Q: Which surface of the target does the binder cover?

A: The binder, an antibody Fv, covers a patch of strands, loops and helix on the outer-membrane lipoprotein LolB from Idiomarina. Both the structures and the binding outcomes here are computed predictions, not measurements.

Q: The target sequence is: MIQRRLFWVYLVVITSLTGCALPTPSEQASSTEVNQRIIDAHQQKLEQLQQWSLSGRMAVIQKQNKERDSFYINWHYQPHQQVIRFSHPLKGQLAKLTVDDSGALLTDSDDQERWAPSADALLYRLLGAAVPFEQLHHWVLGRKTNSLKSVSYHKDGTLAQSTIFHRGQNWQLNWFYDQDKVQTVTLPEQIHLESPVLLIKVQVNEWQ

The starting binder is: VH: EVQLVESGGGLVKPGGSLKLSCAASGFTIGNHFMSWVRQTPEKRLEWVAMIHRRQDFLYYPDSVKGRFTISRDNAKNTLYLQMSSLRSEDTAMYYCARGKKSPYFDYWGQGTLVTVSA VL: DIQMTQSPASQSASLGESVTITCLASQTISSRLAWYQQKPGKSPQLLIYAASNLADGVPSRFSGSGSGTKFSFKISSLQAEDFVSYYCQQYSWDPLTFGGGTKLEIK

Folding the sequences together gives this model.
């Protein structure tokens, strides 16, 4: 029914105008024969990135009903503080998330605030979803964390796939890179976090 | 110089009510995480309420939610715990505790004893 | 809720020895773990925050380590005043939760 889609257009207009779908990333073969020295050298370069900014898009897909929300993001990271601004081209800034040593604070477009002791606790309280957000600032760089299991790599030593167990759920992680781009430090172009009920995609448009 | 002094404990019957106070000195209570933490007769520590440092966000475990209310009076620099529908399981030493930057507790009061029995 | 499993529940040791106490979290708490000392008849006192940072005025014989789900607390060169109780506490998730405690006794 065409008019039922129009009801969702008011909710989906916020997300659909930021992009109906993120670009489909190129699939890269993972390898079981990657030299550990190549992996370690790349990870060491990534450890030097202590402060950065990311502009891009995020999509959140609920797998049961296939509902999709997408937004522009501006993510500013430094040690002990990160700020993510979520926005929509028609409505402007939707929300701001600040994560620091005191916890996580979300400020919405009506200036109402929500707080929790950690970002993961905040997202669980607000969304009912056990999202492993606290480590995401590592994963958007392609940086390995001790929590990752069943890790595989692309031929150039970049992270390809992994799993994590978080609050009773298994998450599949996938990293996608622009193979035609020459970079001093190779960084992901898109990252997927997938559970049985949720798929989160982060598209990077620009690093700073 | 930081001091926390609890008061208002005592003996109360099951189903009764009690209001605890915590007078703070040496710091401004509204700028800090403030909590009530109790210690049972078995020496287990249980967090029972928290108020956020700059916003009046209130947090409780399920065991006391709906029965306990944390509040503060910034003008009196005093933290409160209103307890109602008290049970024998609520018998404990109740401590007022401060969290400066995060909700770990860098200062504790001496405690006030609450005994719930017939 | 995050369950904090603290072990051992009690331990005997001699003056000058070192002891290690562990806490296991049922879910990752990053490094948001604190350790407290409690002397008989007194309120708890903060020793360590953020898993490894000594609180002001705490002697250097106390140390902490760990992240994620497994944490250790160590006392080197035990002194007479150290034979008291110790508790861990996570502050990553509400509700805030404590370990069951460890009573340290002199041999």

How are their residues told apart?

A: Binder residues carry H: for the heavy chain or L: for the light, and target residues have no prefix. Numbering runs sequentially along each chain.

Q: What does S to Y at position L:30, in CDR-L1, do?

A: The mutant scores above the start and becomes the running best. The serine only grazes E134, whereas tyrosine reaches D120, E134 and Q135 and hydrogen-bonds to D120. The larger side chain probably helps by covering more surface.

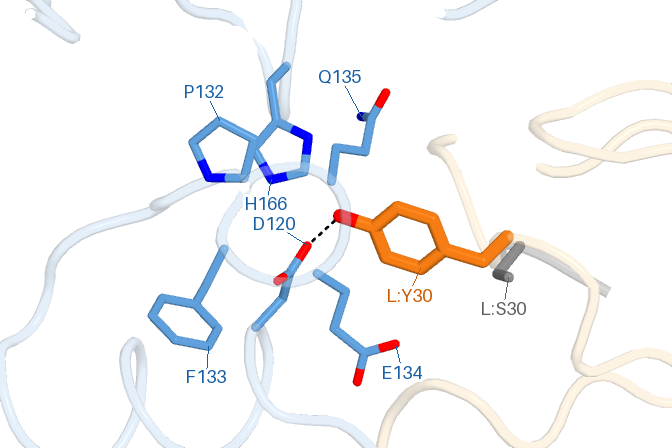
S to Y at position L:30 near D120, E134 and Q135, with the old side chain gray, the new one orange and target residues blue. Here and below, any dashes link polar atoms that lie close in one sampled model; the text follows the consensus of the predictions, so the two can differ.

Q: What about Q to R at position H:55, in CDR-H2, with S to F at position L:92, in CDR-L3?

A: The pair is predicted to be beneficial, and both swaps carry forward. Arginine turns a hydrogen bond with E113 into a salt bridge and rests against L105. Phenylalanine keeps the backbone hydrogen bond to S118 and adds packing on S118, D120 and E134, although L:Y30 lets go of D120. Either swap could account for the gain.

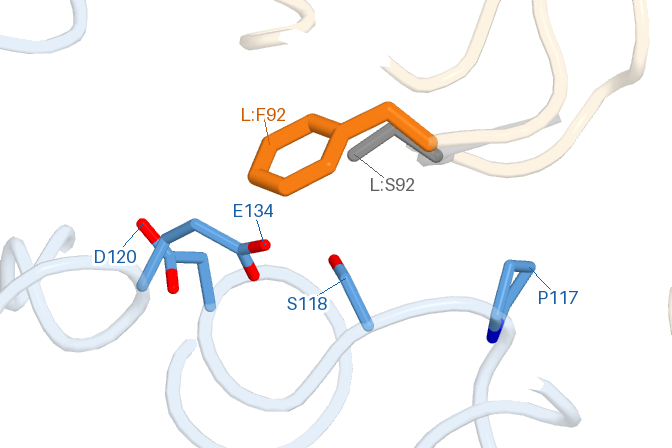
S to F at position L:92, beside S118, D120 and E134.

Q: And W to D at position L:93 with D to E at position L:94, both in CDR-L3?

A: This mutant is predicted to bind more weakly than the running best. Tryptophan lies across D120, A121 and Y124 on the helix and reaches R167. Aspartate retains only A121, adding a salt bridge to R125. Glutamate at L:94 preserves that position's bridge to R125 but leaves P117.

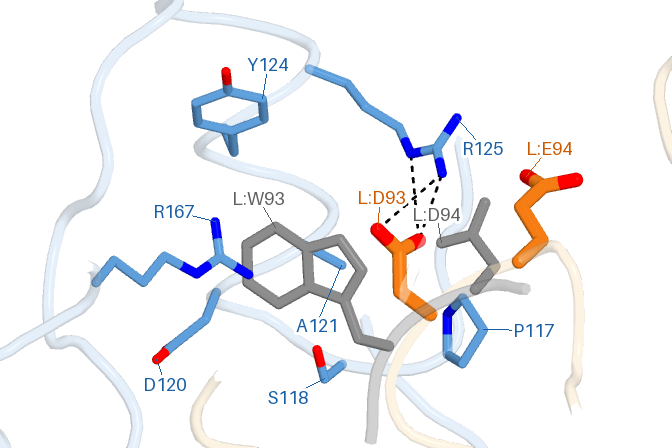
W to D at position L:93 and D to E at position L:94, near A121, Y124 and R125.

Q: How does W to D at position L:93 fare alone?

A: It also scores below the running best, so tryptophan stays. Aspartate again trades broad packing for a bridge to R125, which L:D94 already engages. A second charge pair apparently cannot replace the large ring.

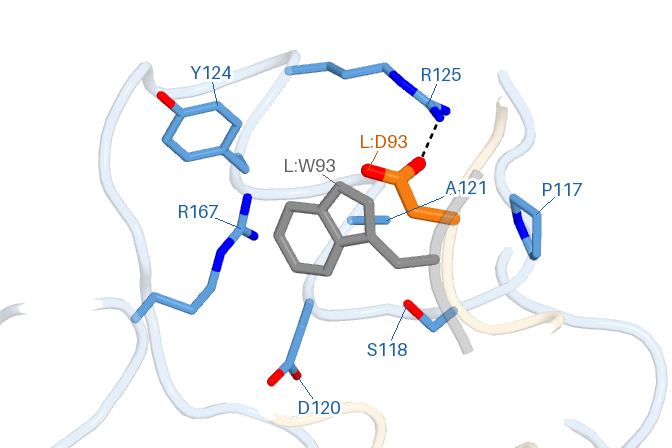
W to D at position L:93, with D120, A121, Y124, R125 and R167.

Q: What comes of R to E at position L:32, in CDR-L1, with F to Y at position L:92?

A: The combination is computed to be highly unfavorable and is dropped. Arginine pairs with E134 and hydrogen-bonds to the P117 backbone. Glutamate loses both and puts a negative charge beside E134. Tyrosine gains a hydrogen bond to D120 but gives up packing on E134. Repulsion is a likely cause, though neither swap is isolated.

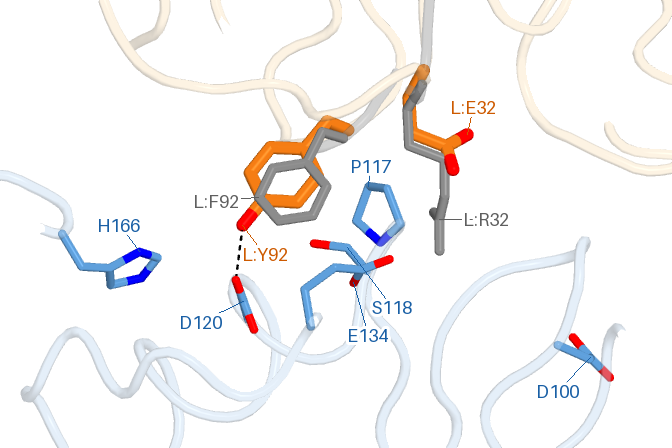
R to E at position L:32 and F to Y at position L:92, near P117, D120 and E134.

Q: What about Y to R at position H:59, in CDR-H2, with R to Y at position L:32?

A: That mutant is far inferior to the running best by the score. H:Y59 lies against W115 and hydrogen-bonds to its backbone, while arginine merely brushes E113. Tyrosine at L:32 contacts P117 and S118 but cannot form the salt bridge to E134. The binder also docks differently, so the loss is hard to assign.

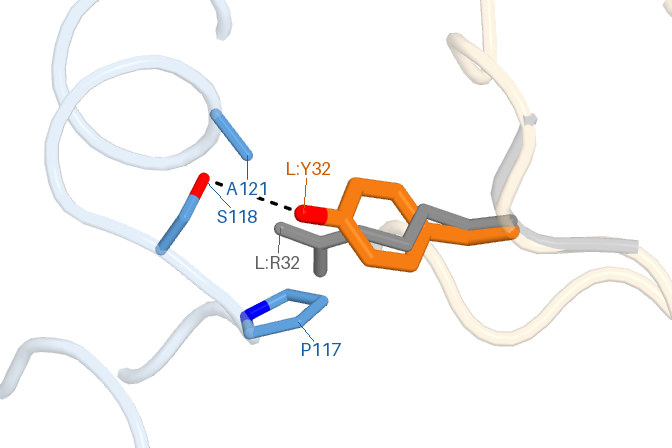
R to Y at position L:32 near P117, S118 and A121, with the old binder laid onto the new pose.

Q: How does F to L at position H:57, in CDR-H2, turn out?

A: The mutant is predicted to bind more tightly and becomes the running best. Phenylalanine touches the strand residues L105, E113 and W115, and leucine only E113. Elsewhere, H:P103 now meets W115, while L:R32 loses its bond to P117. The smaller side chain may let neighboring loops settle, but its own contacts do not explain the gain.

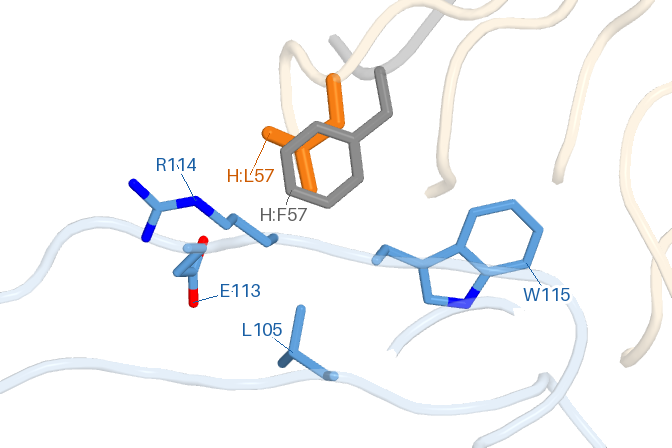
F to L at position H:57, beside L105, E113 and W115.

Q: And S to L at position H:102, in CDR-H3?

A: This swap is predicted to be deleterious, so serine stays. Its hydrogen bond to the D101 backbone gives way to packing on the target's D101 and S102, and L:R32 loses its bridge to E134. Despite new contacts from H:R53 and H:K101, a hydrophobic side chain seems poorly suited to this polar loop.

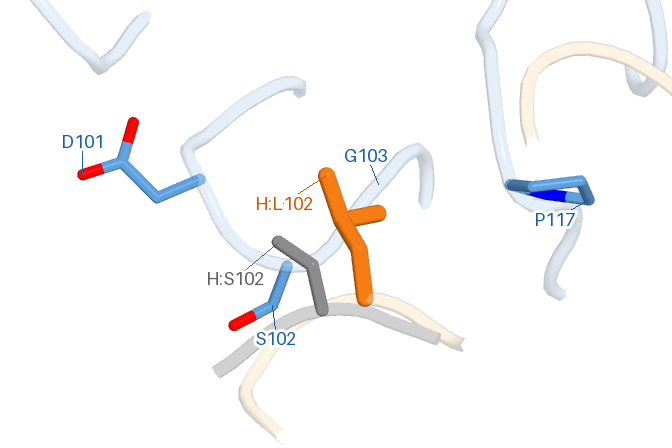
S to L at position H:102, near the target's D101, S102 and G103.

Q: What happens with Y to R at position L:30 plus F to I at position L:92?

A: The mutant scores far below the running best. The new arginine pairs with E134 but lacks tyrosine's contact with Q135, and the bridge from L:R32 disappears. Isoleucine holds on to S118 but misses D120 and E134. The two arginines may compete for one acid, with the packing of two rings lost as well.

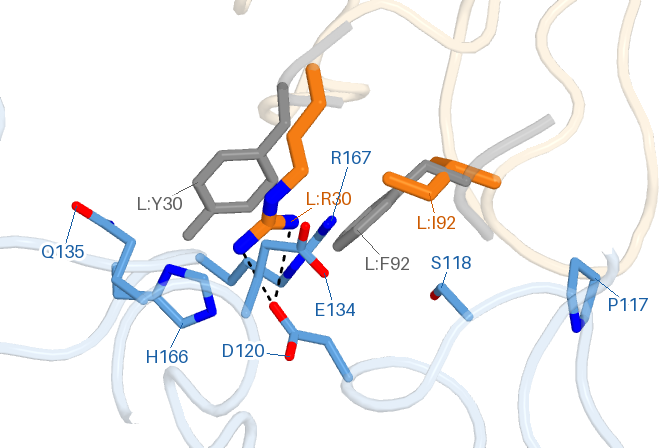
Y to R at position L:30 and F to I at position L:92, near S118, D120, E134 and Q135.

Q: What does Y to F at position H:59 do?

A: It is predicted to be neutral, and tyrosine is retained. The hydrogen bond to the W115 backbone goes, but the ring still rests on W115, suggesting that the hydroxyl adds little.

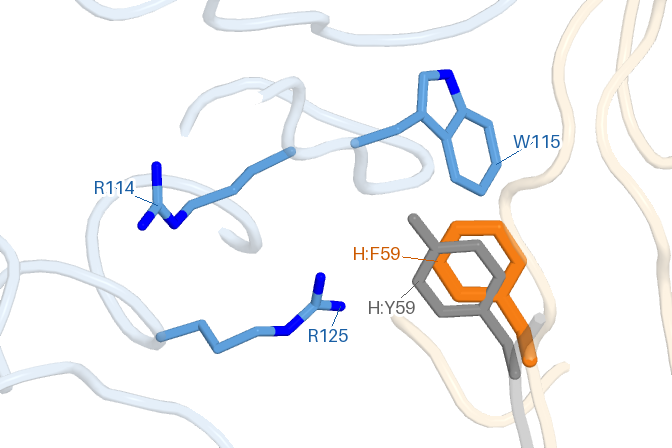
Y to F at position H:59, with R114, W115 and R125.

Q: How about Y to D at position L:91, in CDR-L3, with D to E at position L:94?

A: Together they are computed to be unfavorable, and neither is kept. Either residue at L:91 only skims P117, and glutamate at L:94 maintains the contacts with P117 and R125, so the local contacts explain little. L:R32 loses its bridge to E134, which may outweigh hydrogen bonds gained elsewhere.

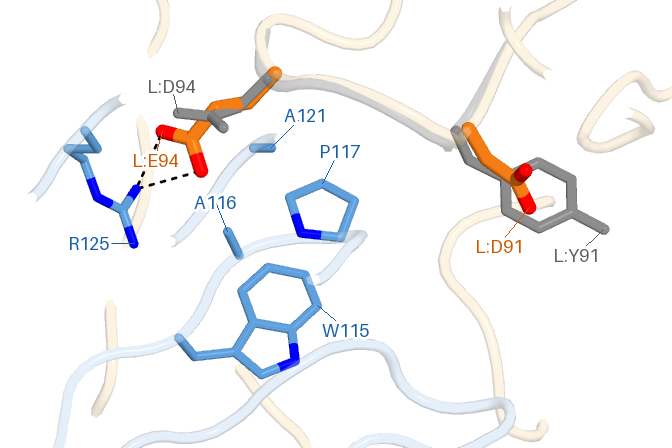
Y to D at position L:91 and D to E at position L:94, near W115, P117 and R125.

Q: And K to H at position H:101, in CDR-H3?

A: The mutant scores about level with the running best, which stands. Neither side chain does more than brush the target's D101 and S102, so there is probably little to gain or lose.

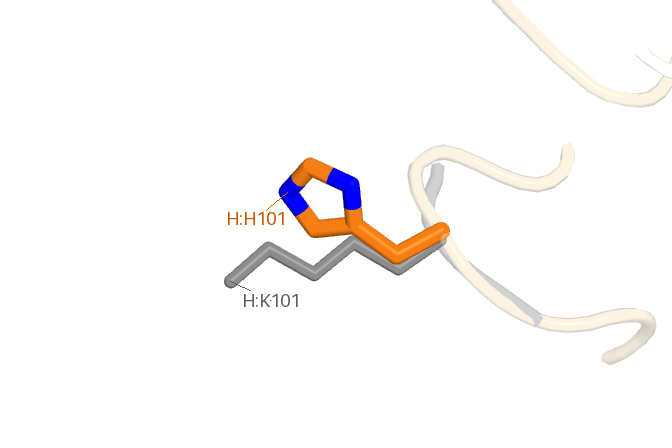
K to H at position H:101, with no target residue close enough to draw.

Q: What comes of Q to W at position L:27, in CDR-L1?

A: Predicted binding is essentially unchanged, so glutamine stays. Both residues lie against R167. Tryptophan gives up a hydrogen bond to it and adds contact with G168, plausibly an even exchange.

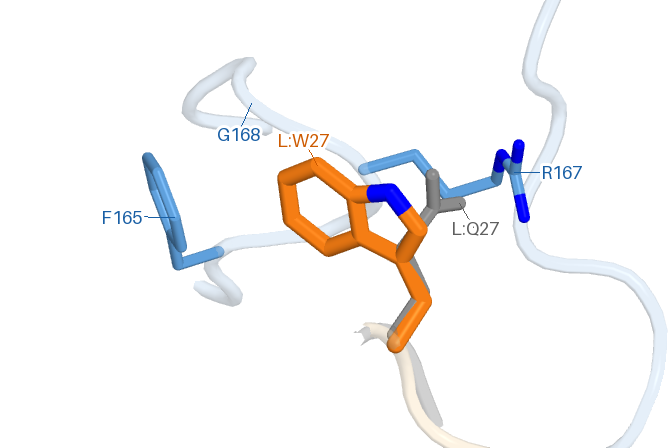
Q to W at position L:27, beside F165, R167 and G168.

Q: What about R to H at position H:53, in CDR-H2?

A: The swap is computed to be neutral and is not adopted. Arginine has no lasting contact with the target, and histidine scarcely reaches the target's S102, consistent with a peripheral position.

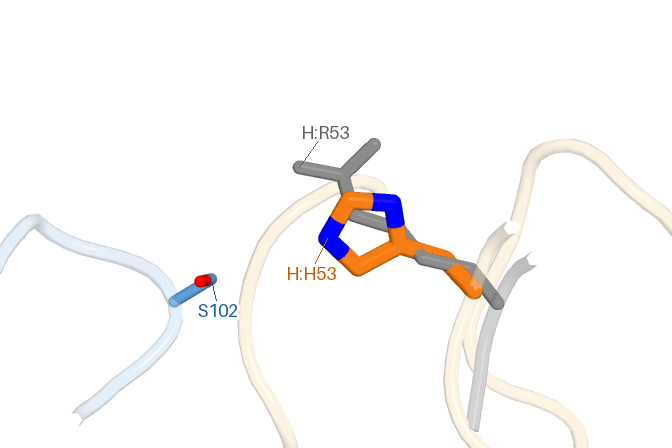
R to H at position H:53, near the target's S102.

Q: Which design is best overall?

A: It combines S to Y at position L:30, S to F at position L:92, Q to R at position H:55 and F to L at position H:57. It scores far above the start, with a confidently modeled interface.

Its sequence is: VH: EVQLVESGGGLVKPGGSLKLSCAASGFTIGNHFMSWVRQTPEKRLEWVAMIHRRRDLLYYPDSVKGRFTISRDNAKNTLYLQMSSLRSEDTAMYYCARGKKSPYFDYWGQGTLVTVSA VL: DIQMTQSPASQSASLGESVTITCLASQTIYSRLAWYQQKPGKSPQLLIYAASNLADGVPSRFSGSGSGTKFSFKISSLQAEDFVSYYCQQYFWDPLTFGGGTKLEIK

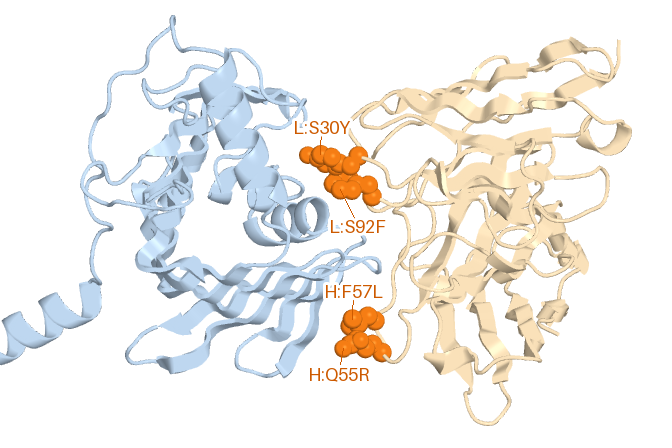
The whole final complex, with the target pale blue, the binder pale orange and side chains that differ from the start as orange spheres.

Q: What does this target want from a binder?

A: The predictions favor broad packing bordered by complementary charges. H:F33, H:M50, H:H52, H:P103 and an aromatic ring at H:59 surround W115, with leucine preferred over phenylalanine at H:57. Tryptophan at L:93 covers the helix, and rings at L:30 and L:92 pack around E134. Arginines at H:55 and L:32 meet E113 and E134, an acid at L:94 meets R125, and a small polar residue at H:102 bonds to the D101 backbone.

They disfavor aspartate at L:93, leucine at H:102 and changes that break the bridge between L:R32 and E134. No swap isolates that bridge, but every mutant that loses it scores lower.